# Designing a minibinder against UPF0179 protein DRN12_01720

The target is UPF0179 protein DRN12_01720 from Candidatus Thermoplasmatota.

Target sequence: MALVTLIGEKLAKKNLEFIYIGPLSECRNCKLKNVCFNLKPYRRYKIANVRDKKHSCNIHEGNVIAIEVEEQPIETTIEKRHTLGSIVRVEKKNCDNIECEYYDICTNEALQKNKTYKIVKIHESIKCPKGLKLNRAEVIE

Starting minibinder: NRRLRKARKKLLRIIARLREYGLPKLAREGKRAYERLRRTGAPYDSFKEVVRDVKRRARRKLHIIVQ

Co-folded model of the target and the binder:
Amino acid sequence: MALVTLIGEKLAKKNLEFIYIGPLSECRNCKLKNVCFNLKPYRRYKIANVRDKKHSCNIHEGNVIAIEVEEQPIETTIEKRHTLGSIVRVEKKNCDNIECEYYDICTNEALQKNKTYKIVKIHESIKCPKGLKLNRAEVIE
Amino acid sequence: NRRLRKARKKLLRIIARLREYGLPKLAREGKRAYERLRRTGAPYDSFKEVVRDVKRRARRKLHIIVQ
């Protein structure tokens, strides 16, 4: 069962991954809202297919196009003490080092307060300039 | 100052992504801010604020975060 949504046509490339942030107030009266808002907010998706139909959108600079997406695990960093399969509370970190190569996953806005996540993959240890003991990891809600 | 050089590069990469993702007006605004900050010898925190500002504005226009 493929999920279908609309995205700006310049973003509509197979295998592009994104985090949906939910509806904006500017879109509440849009005739396309039922298609644009059918994803769960703060989840990561990958574009599996790009369809043919284009629509105009007041917010995007250009057209939007229909895409089929597949939900993906959320990439982040976790403390090394946590193990594969554990259910843990993980929140985005408060880090000011925007130049760090792991900044975007450490501060990943897909991670929501008061939620727990299951660790489904553990990758390499990261070199944190602040000395934190972290692995790059993938988690699911 | 190595952190400063890396922050400058990050802003340029974000500007390039904004063009690629169909936000050329925001990309031009980011480029002009980059050039002003380079011309005035701006410190790290100035580049950090521009990076945060353009990412926030891109998020509002795209309804998504692209990393």
């Amino acid at each position: 069962m493929a999920l279908v949504t609309l995205i700006g046509e310049k973003l509509a490339k197979k295998n592009l991954e994104f985090i949906y942030i939910g509806p904006l107030s500017e879109c509440r009266n849009c005739k396309l809202k039922n298609v644009c808002f059918n994803l769960k907010p703060y989840r990561r998706y990958k574009i599996a297919n790009v369809r043919d139909k284009k629509h105009s959108c007041n917010i995007h600079e250009g057209n939007v196009i229909a895409i089929e997406v597949e939900e993906q695990p959320i990439e982040t960093t976790i403390e090394k003490r946590h193990t594969l399969g554990s259910i843990v509370r993980v929140e985005k970190k408060n880090c000011d080092n925007i130049e760090c190569e792991y900044y975007d996953i450490c501060t990943n806005e897909a991670l929501q307060k008061n939620k727990t996540y299951k660790i489904v993959k553990i990758h390499e240890s990261i070199k944190c300039p602040k000395g934190l003991k972290l692995n790059r990891a993938e988690v699911i809600e | 100052n190595r952190r400063l050089r890396k922050a400058r590069k990050k802003l340029l990469r974000i500007i390039a992504r904004l063009r690629e993702y169909g936000l050329p007006k925001l990309a031009r605004e980011g480029k002009r801010a980059y050039e002003r900050l380079r011309r005035t010898g701006a410190p790290y925190d100035s580049f950090k604020e521009v990076v945060r500002d353009v990412k926030r504005r891109a998020r509002r226009k795209l309804h998504i975060i692209v990393q």

All structures and shifts in binding described here are computed predictions, unchecked by experiment.

1. What do p.Tyr21Asn in helix 1 and p.Tyr44Phe and p.Leu62Phe in helix 3 do to the starting binder? The model finds this variant much less likely to bind and cannot place it reliably. Originally, binder Tyr21 and Leu62 meet target Leu11, while binder Tyr44 hydrogen-bonds to target Asp96, Ile98 and Glu99. Phenylalanine lacks the hydroxyl for those bonds, but no swap can be blamed alone. The starting design remains the template, the running best on which each variant is built.

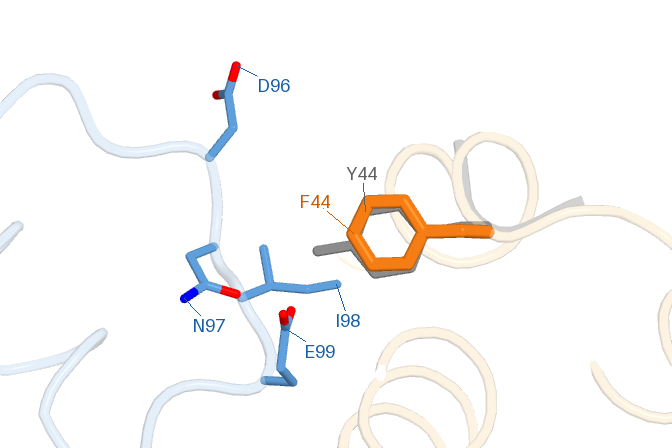
The p.Tyr44Phe swap beside target Asp96, Asn97, Ile98 and Glu99, with the old side chain gray, the new one orange and target residues blue. Each close-up shows one of several predicted models, with close polar atoms joined by dashes; the text goes by what most predictions agree on, which may be fewer bonds.

2. How does p.Lys10Glu in helix 1 fare? Binding is predicted to be less likely than for the template. The lysine forms a salt bridge with target Asp104 and a hydrogen bond to the backbone of target Ile98. Glutamate instead puts a negative charge near Asp104, probably turning attraction into repulsion. Binder Arg59 and Ile65 also pick up contacts with target Tyr42.

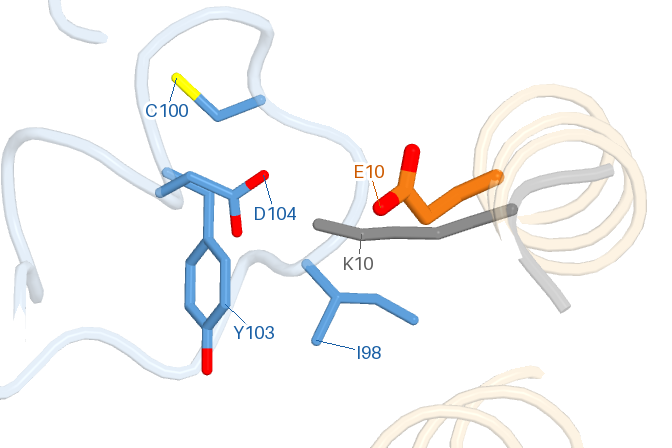
The p.Lys10Glu swap with target Ile98, Cys100, Tyr103 and Asp104.

3. What follows from p.Arg3Ile, early in helix 1? By the model, the variant is less likely to bind. Isoleucine still rests against target Glu99, but cannot supply arginine's salt bridge to it or its hydrogen bond to target Asn97, which plausibly explains the drop. Binder Glu20 also loses its salt bridge to target Lys13.

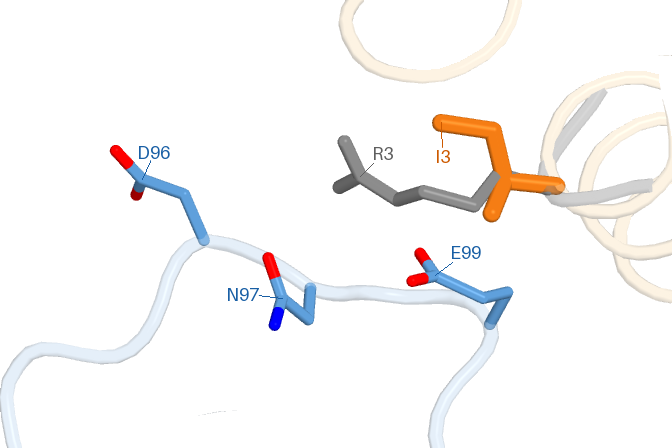
The p.Arg3Ile swap near target Asp96, Asn97 and Glu99.

4. What about p.Lys10Ala in the same helix? The computed likelihood of binding falls sharply. Alanine only grazes target Ile98, with no bond to its backbone and no salt bridge to target Asp104. Since alanine adds no repelling charge, the lysine's own interactions appear to matter.

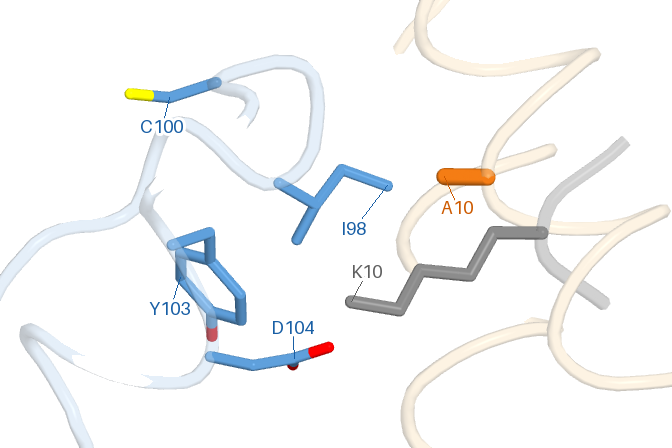
The p.Lys10Ala swap alongside target Ile98 and Asp104.

5. How does the binder respond to p.Tyr44Arg in helix 3? It becomes far less likely to bind in the model. Arginine keeps a hydrogen bond to the backbone of target Asp96 and pairs with target Glu99, but gives up tyrosine's packing and backbone bond at target Ile98. Binder Arg3 and Lys10 lose hydrogen bonds too, though binder Arg59 gains one. A complementary charge seems a poor substitute for the ring's fit.

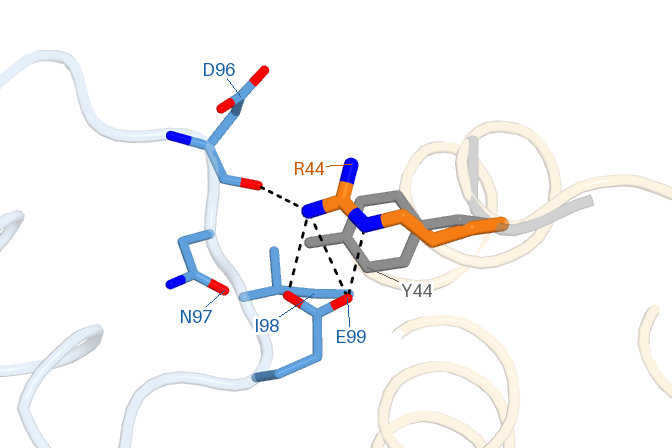
The p.Tyr44Arg swap with target Asp96 through Glu99.

6. What comes of combining p.Lys6Tyr in helix 1 with the loop swaps p.Gly22His and p.His63Ile? Predicted binding is much less likely, and no dependable arrangement emerges. In the template, binder Lys6 lies against target Glu99, and binder Gly22 skims target Lys10 and Glu61. Binder His63 bonds backbone to backbone with target Ile21 and touches target Leu24 and Cys27. Which change does the damage is unresolved.

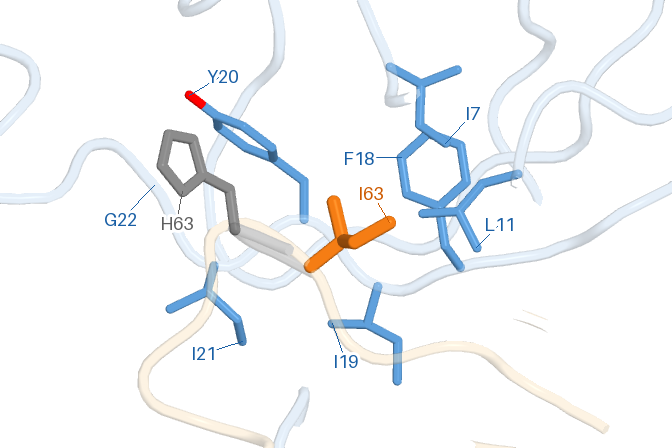
The p.His63Ile swap near target Phe18, Ile19, Tyr20 and Ile21.

7. Where does p.Tyr44Asp in helix 3 lead? It gives a variant modelled as far less likely to bind. Tyrosine's packing and hydrogen bonds give way to a negative charge near target Glu99, and binder Arg3 loses its hold on target Asn97 and Glu99. Repulsion from this acidic loop may add to the cost of removing the ring.

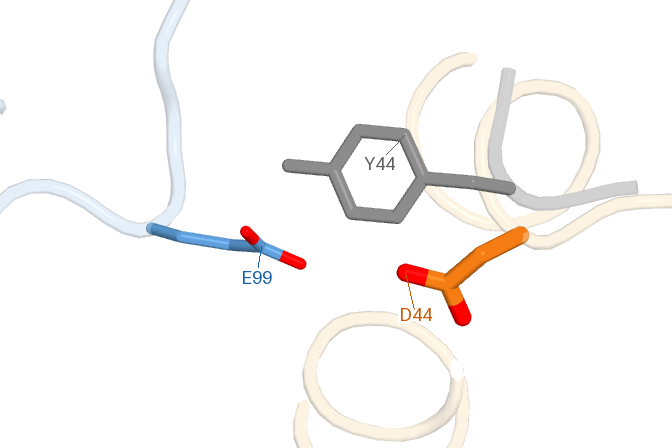
The p.Tyr44Asp swap beside target Glu99, with the old binder laid onto the new pose.

8. What happens with p.Lys10Glu and p.Glu20His in helix 1, plus p.Gln67Arg at the binder's end? The model rates binding much less likely and finds no trustworthy placement. The replaced lysine and glutamate pair with target Asp104 and Lys13 respectively, and the glutamine leans on Asp104. Because p.Lys10Glu is unfavorable alone, it probably contributes, but the other swaps' shares are unknown.

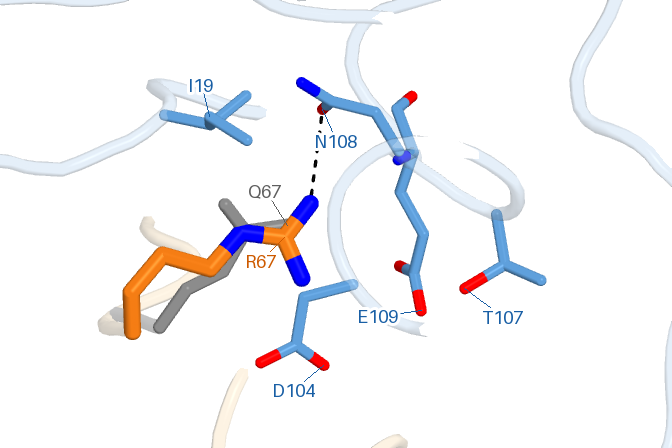
The p.Gln67Arg swap with target Ile19, Asp104 and Glu109.

9. How do p.Ala7Asn and p.Lys10Met in helix 1 fare with p.Arg59Lys in helix 3? Together they make binding far less likely by the model, leaving the complex's geometry uncertain. In the template, binder Ala7 brushes target Ile98 and Glu99, and binder Arg59 engages target Ile21 and Glu109. Losing the charge of binder Lys10 is a reasonable suspect, though this variant does not isolate it.

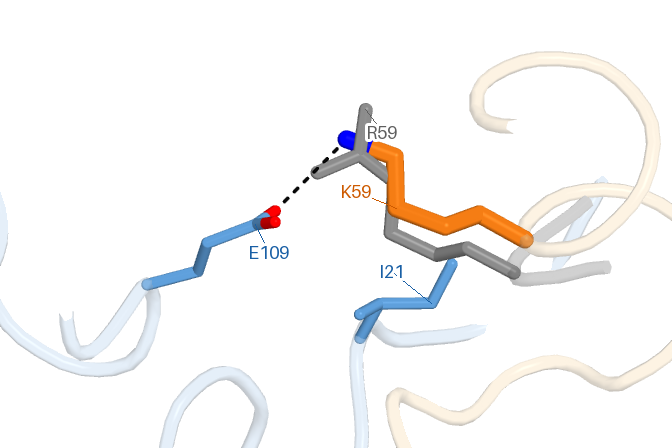
The p.Arg59Lys swap next to target Ile21 and Glu109.

10. What is the effect of p.Tyr44Lys in helix 3? The predicted chance of binding drops steeply. Lysine hardly reaches target Glu99, and tyrosine's hydrogen bonds disappear. Binder Arg3 and Lys10 also lose contacts with that loop, although binder Lys48 gains a bond to the backbone of target Asp96. With either charge faring badly here, tyrosine's shape and hydroxyl seem to be what counts.

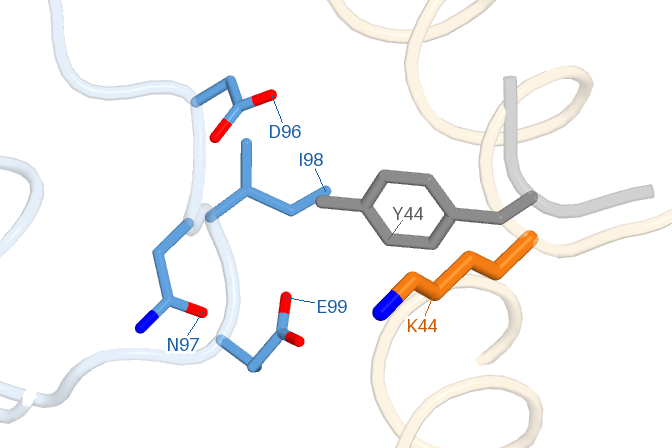
The p.Tyr44Lys swap with target Asp96, Asn97, Ile98 and Glu99.

11. What results from p.Glu20Ala in helix 1, p.Lys48Pro in helix 3 and p.Val66Thr in the strand? The variant is computed to be much less likely to bind. Alanine forfeits the salt bridge to target Lys13, proline keeps contact with target Ile98 and adds Asp96, and threonine, like valine, meets the target only lightly. Proline may strain the helix, but its effect cannot be separated from the others.

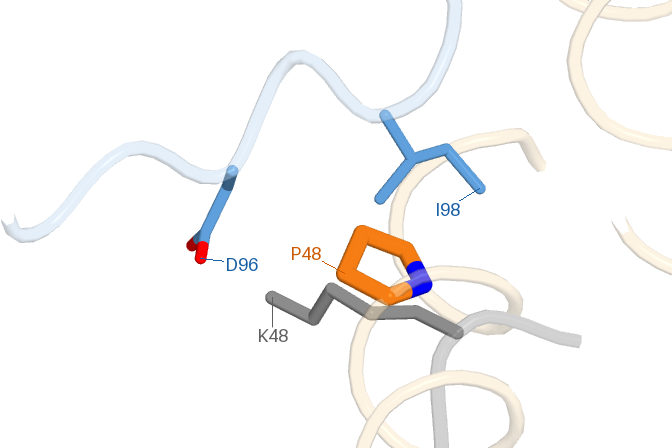
The p.Lys48Pro swap beside target Asp96 and Ile98.

12. How does p.Ile65Met in the binder's strand turn out? Binding is less likely, according to the model. Methionine retains the backbone bond to target Ile19 and the packing with target Ile19, Ile21 and Glu109, and it also reaches target Tyr42. The contacts do not explain the decline; perhaps beta-branched isoleucine supports a strand better.

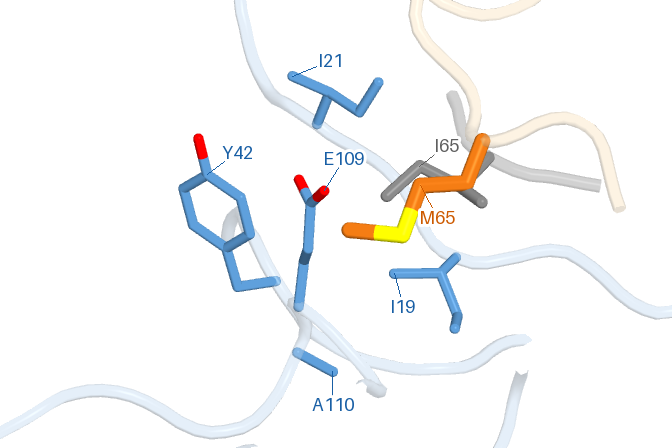
The p.Ile65Met swap among target Ile19, Ile21, Tyr42 and Glu109.

13. What does p.Leu62Val do at the end of helix 3? It leaves the binder less likely to bind in the prediction. Leucine sits against target Leu11, whereas valine meets target His60 instead. The shorter side chain presumably sacrifices a useful hydrophobic contact, and valine is generally less suited to a helix.

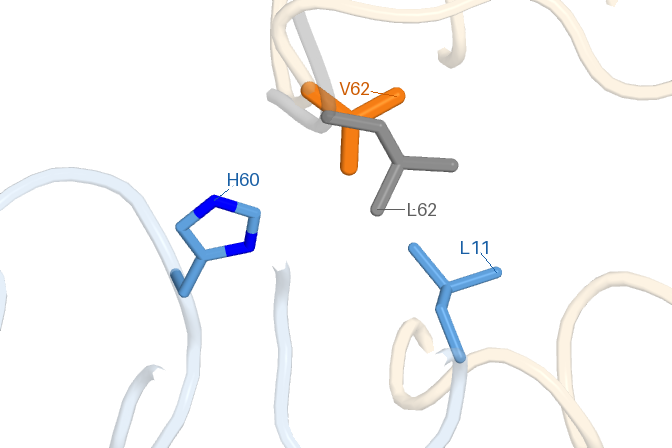
The p.Leu62Val swap with target Leu11 and His60.

14. And p.Leu23Phe, in the loop after helix 1? The model judges this variant less likely to bind. Leucine scarcely contacts target Glu61, while phenylalanine presses against it, and binder Ile65 loses its packing with target Ile19. A ring beside a carboxylate may be poor compensation for that hydrophobic contact.

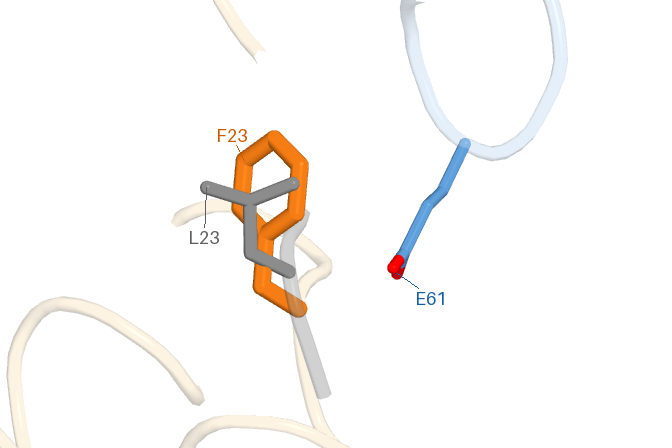
The p.Leu23Phe swap next to target Glu61.

15. How does p.Arg3Tyr in helix 1 compare with the template? It is far less likely to bind, by the model. Like isoleucine, tyrosine touches target Glu99 without the salt bridge or the hydrogen bond to target Asn97, again suggesting that arginine's polar interactions matter. The contacts do not show why this penalty is larger.

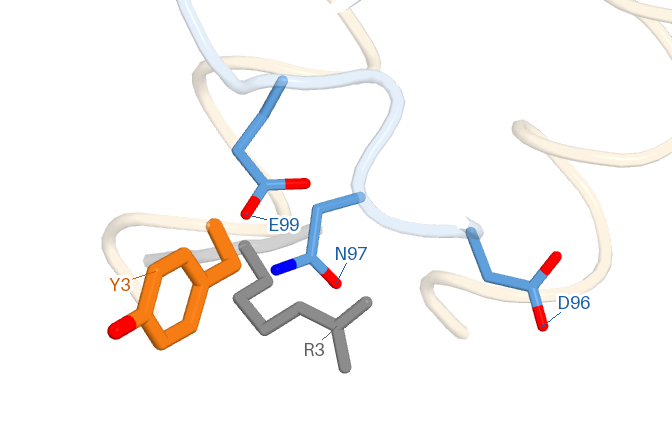
The p.Arg3Tyr swap near target Asp96, Asn97 and Glu99.

16. What comes of p.Arg52Glu in helix 3? The modelled likelihood of binding goes down. The salt bridge to target Asp96 is lost, and glutamate makes only glancing contact with target Tyr103. New contacts from binder Lys48, Arg59 and Lys61 apparently cannot offset reversing a charge that faces the acidic loop.

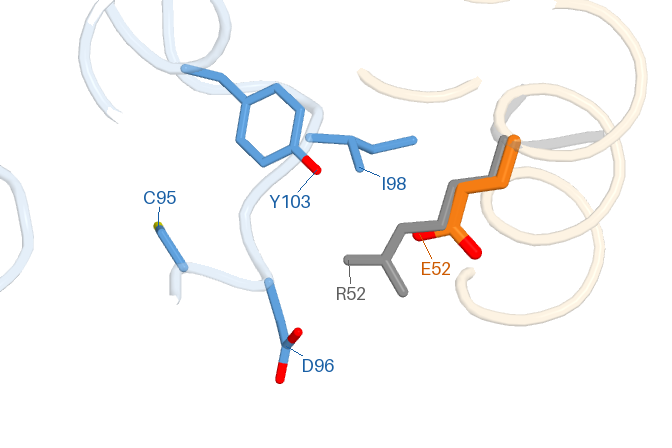
The p.Arg52Glu swap with target Cys95, Asp96, Ile98 and Tyr103.

17. What happens with p.Ile64Val in the binder's strand? The model finds the variant more likely to bind, and it becomes the template. Isoleucine lies against target Phe18, Ile19 and Tyr20, while valine keeps only Phe18, so the contacts do not account for the gain. A smaller side chain that is still beta-branched might let the strand settle more easily.

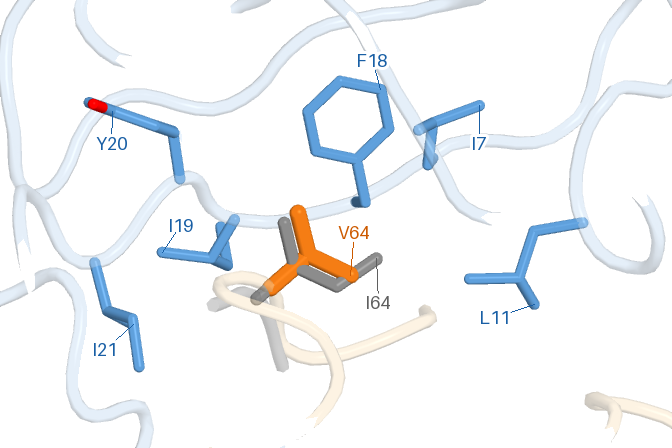
The p.Ile64Val swap beside target Phe18, Ile19 and Tyr20.

18. How do p.Tyr21Trp in helix 1, p.Arg59Lys in helix 3 and p.His63Gly in the following loop affect this template? Predicted binding becomes more likely, and all three are carried forward. Tryptophan preserves the contact with target Leu11, and lysine keeps the packing with target Ile21 and the salt bridge to target Glu109. Glycine retains the backbone bond to Ile21 but leaves target Leu24 and Cys27. Elsewhere, binder Val64 reaches target Tyr20 and binder Lys48 reaches target Asp96, while binder Glu20 parts from target Lys13. Glycine's flexibility may help seat the strand, but the credit belongs to the combination.

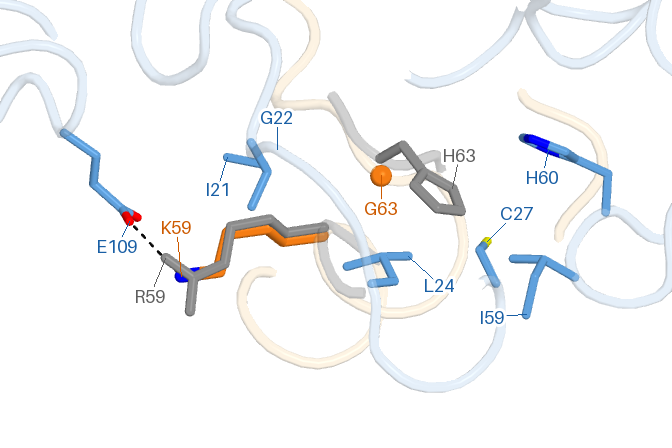
The p.His63Gly and p.Arg59Lys swaps with target Ile21, Leu24, Cys27 and Glu109.

19. What does p.Ile65Ala do in the strand? The variant is computed as less likely to bind than the template, so isoleucine stays. Alanine maintains the backbone bond to target Ile19 and contact with target Glu109, but no longer nestles against target Ile19 and Ile21. Taken with the methionine result, this suggests that both bulk and branching matter.

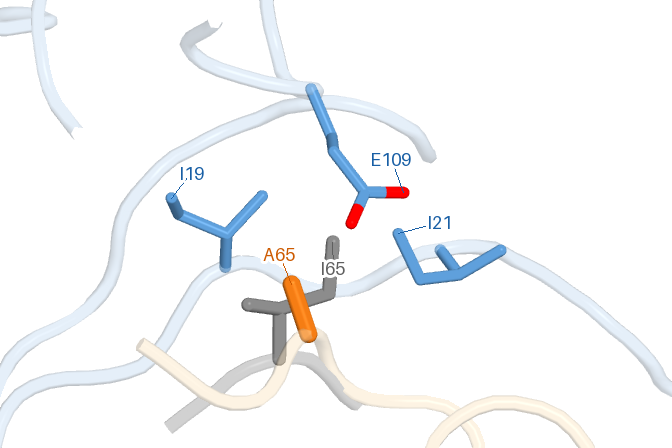
The p.Ile65Ala swap with target Ile19, Ile21 and Glu109.

The best design overall is variant 18, carrying p.Tyr21Trp, p.Arg59Lys, p.His63Gly and p.Ile64Val. The model rates it far more likely to bind than the starting design and is confident of its interface.

Final minibinder: NRRLRKARKKLLRIIARLREWGLPKLAREGKRAYERLRRTGAPYDSFKEVVRDVKRRAKRKLGVIVQ

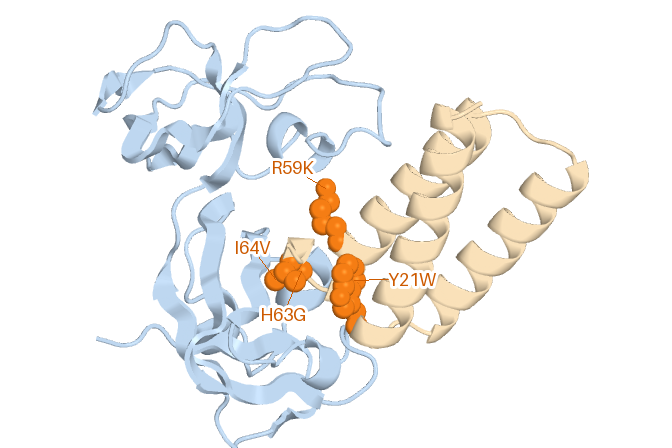
The whole final complex, with the target pale blue, the binder pale orange and side chains that differ from the start as orange spheres.

What does this target want from a binder? The predictions favor positive side chains facing its acidic surface: binder Arg3 at target Glu99, binder Lys10 and Lys55 at target Asp104, binder Lys48 and Arg52 at target Asp96, and binder Lys59 at target Glu109. Single swaps support this most directly at binder positions 3, 10 and 52. Among these charges, they favor tyrosine at binder position 44, where it both packs and hydrogen-bonds along the target loop from Asp96 to Glu99.

They also favor a binder strand whose backbone, with its flanking residues, pairs with target Glu17, Ile19 and Ile21. On the binder, that means valine at 64 and isoleucine at 65, with leucine at 62 reaching target Leu11. Binder Trp21, Lys59 and Gly63 are supported only as a set. By the model, the things to avoid in the binder are acidic residues facing target Asp96, Glu99 or Asp104, loss of positive charge at 3 or 10, charged replacements for Tyr44, phenylalanine at 23, and trimming Leu62 or Ile65.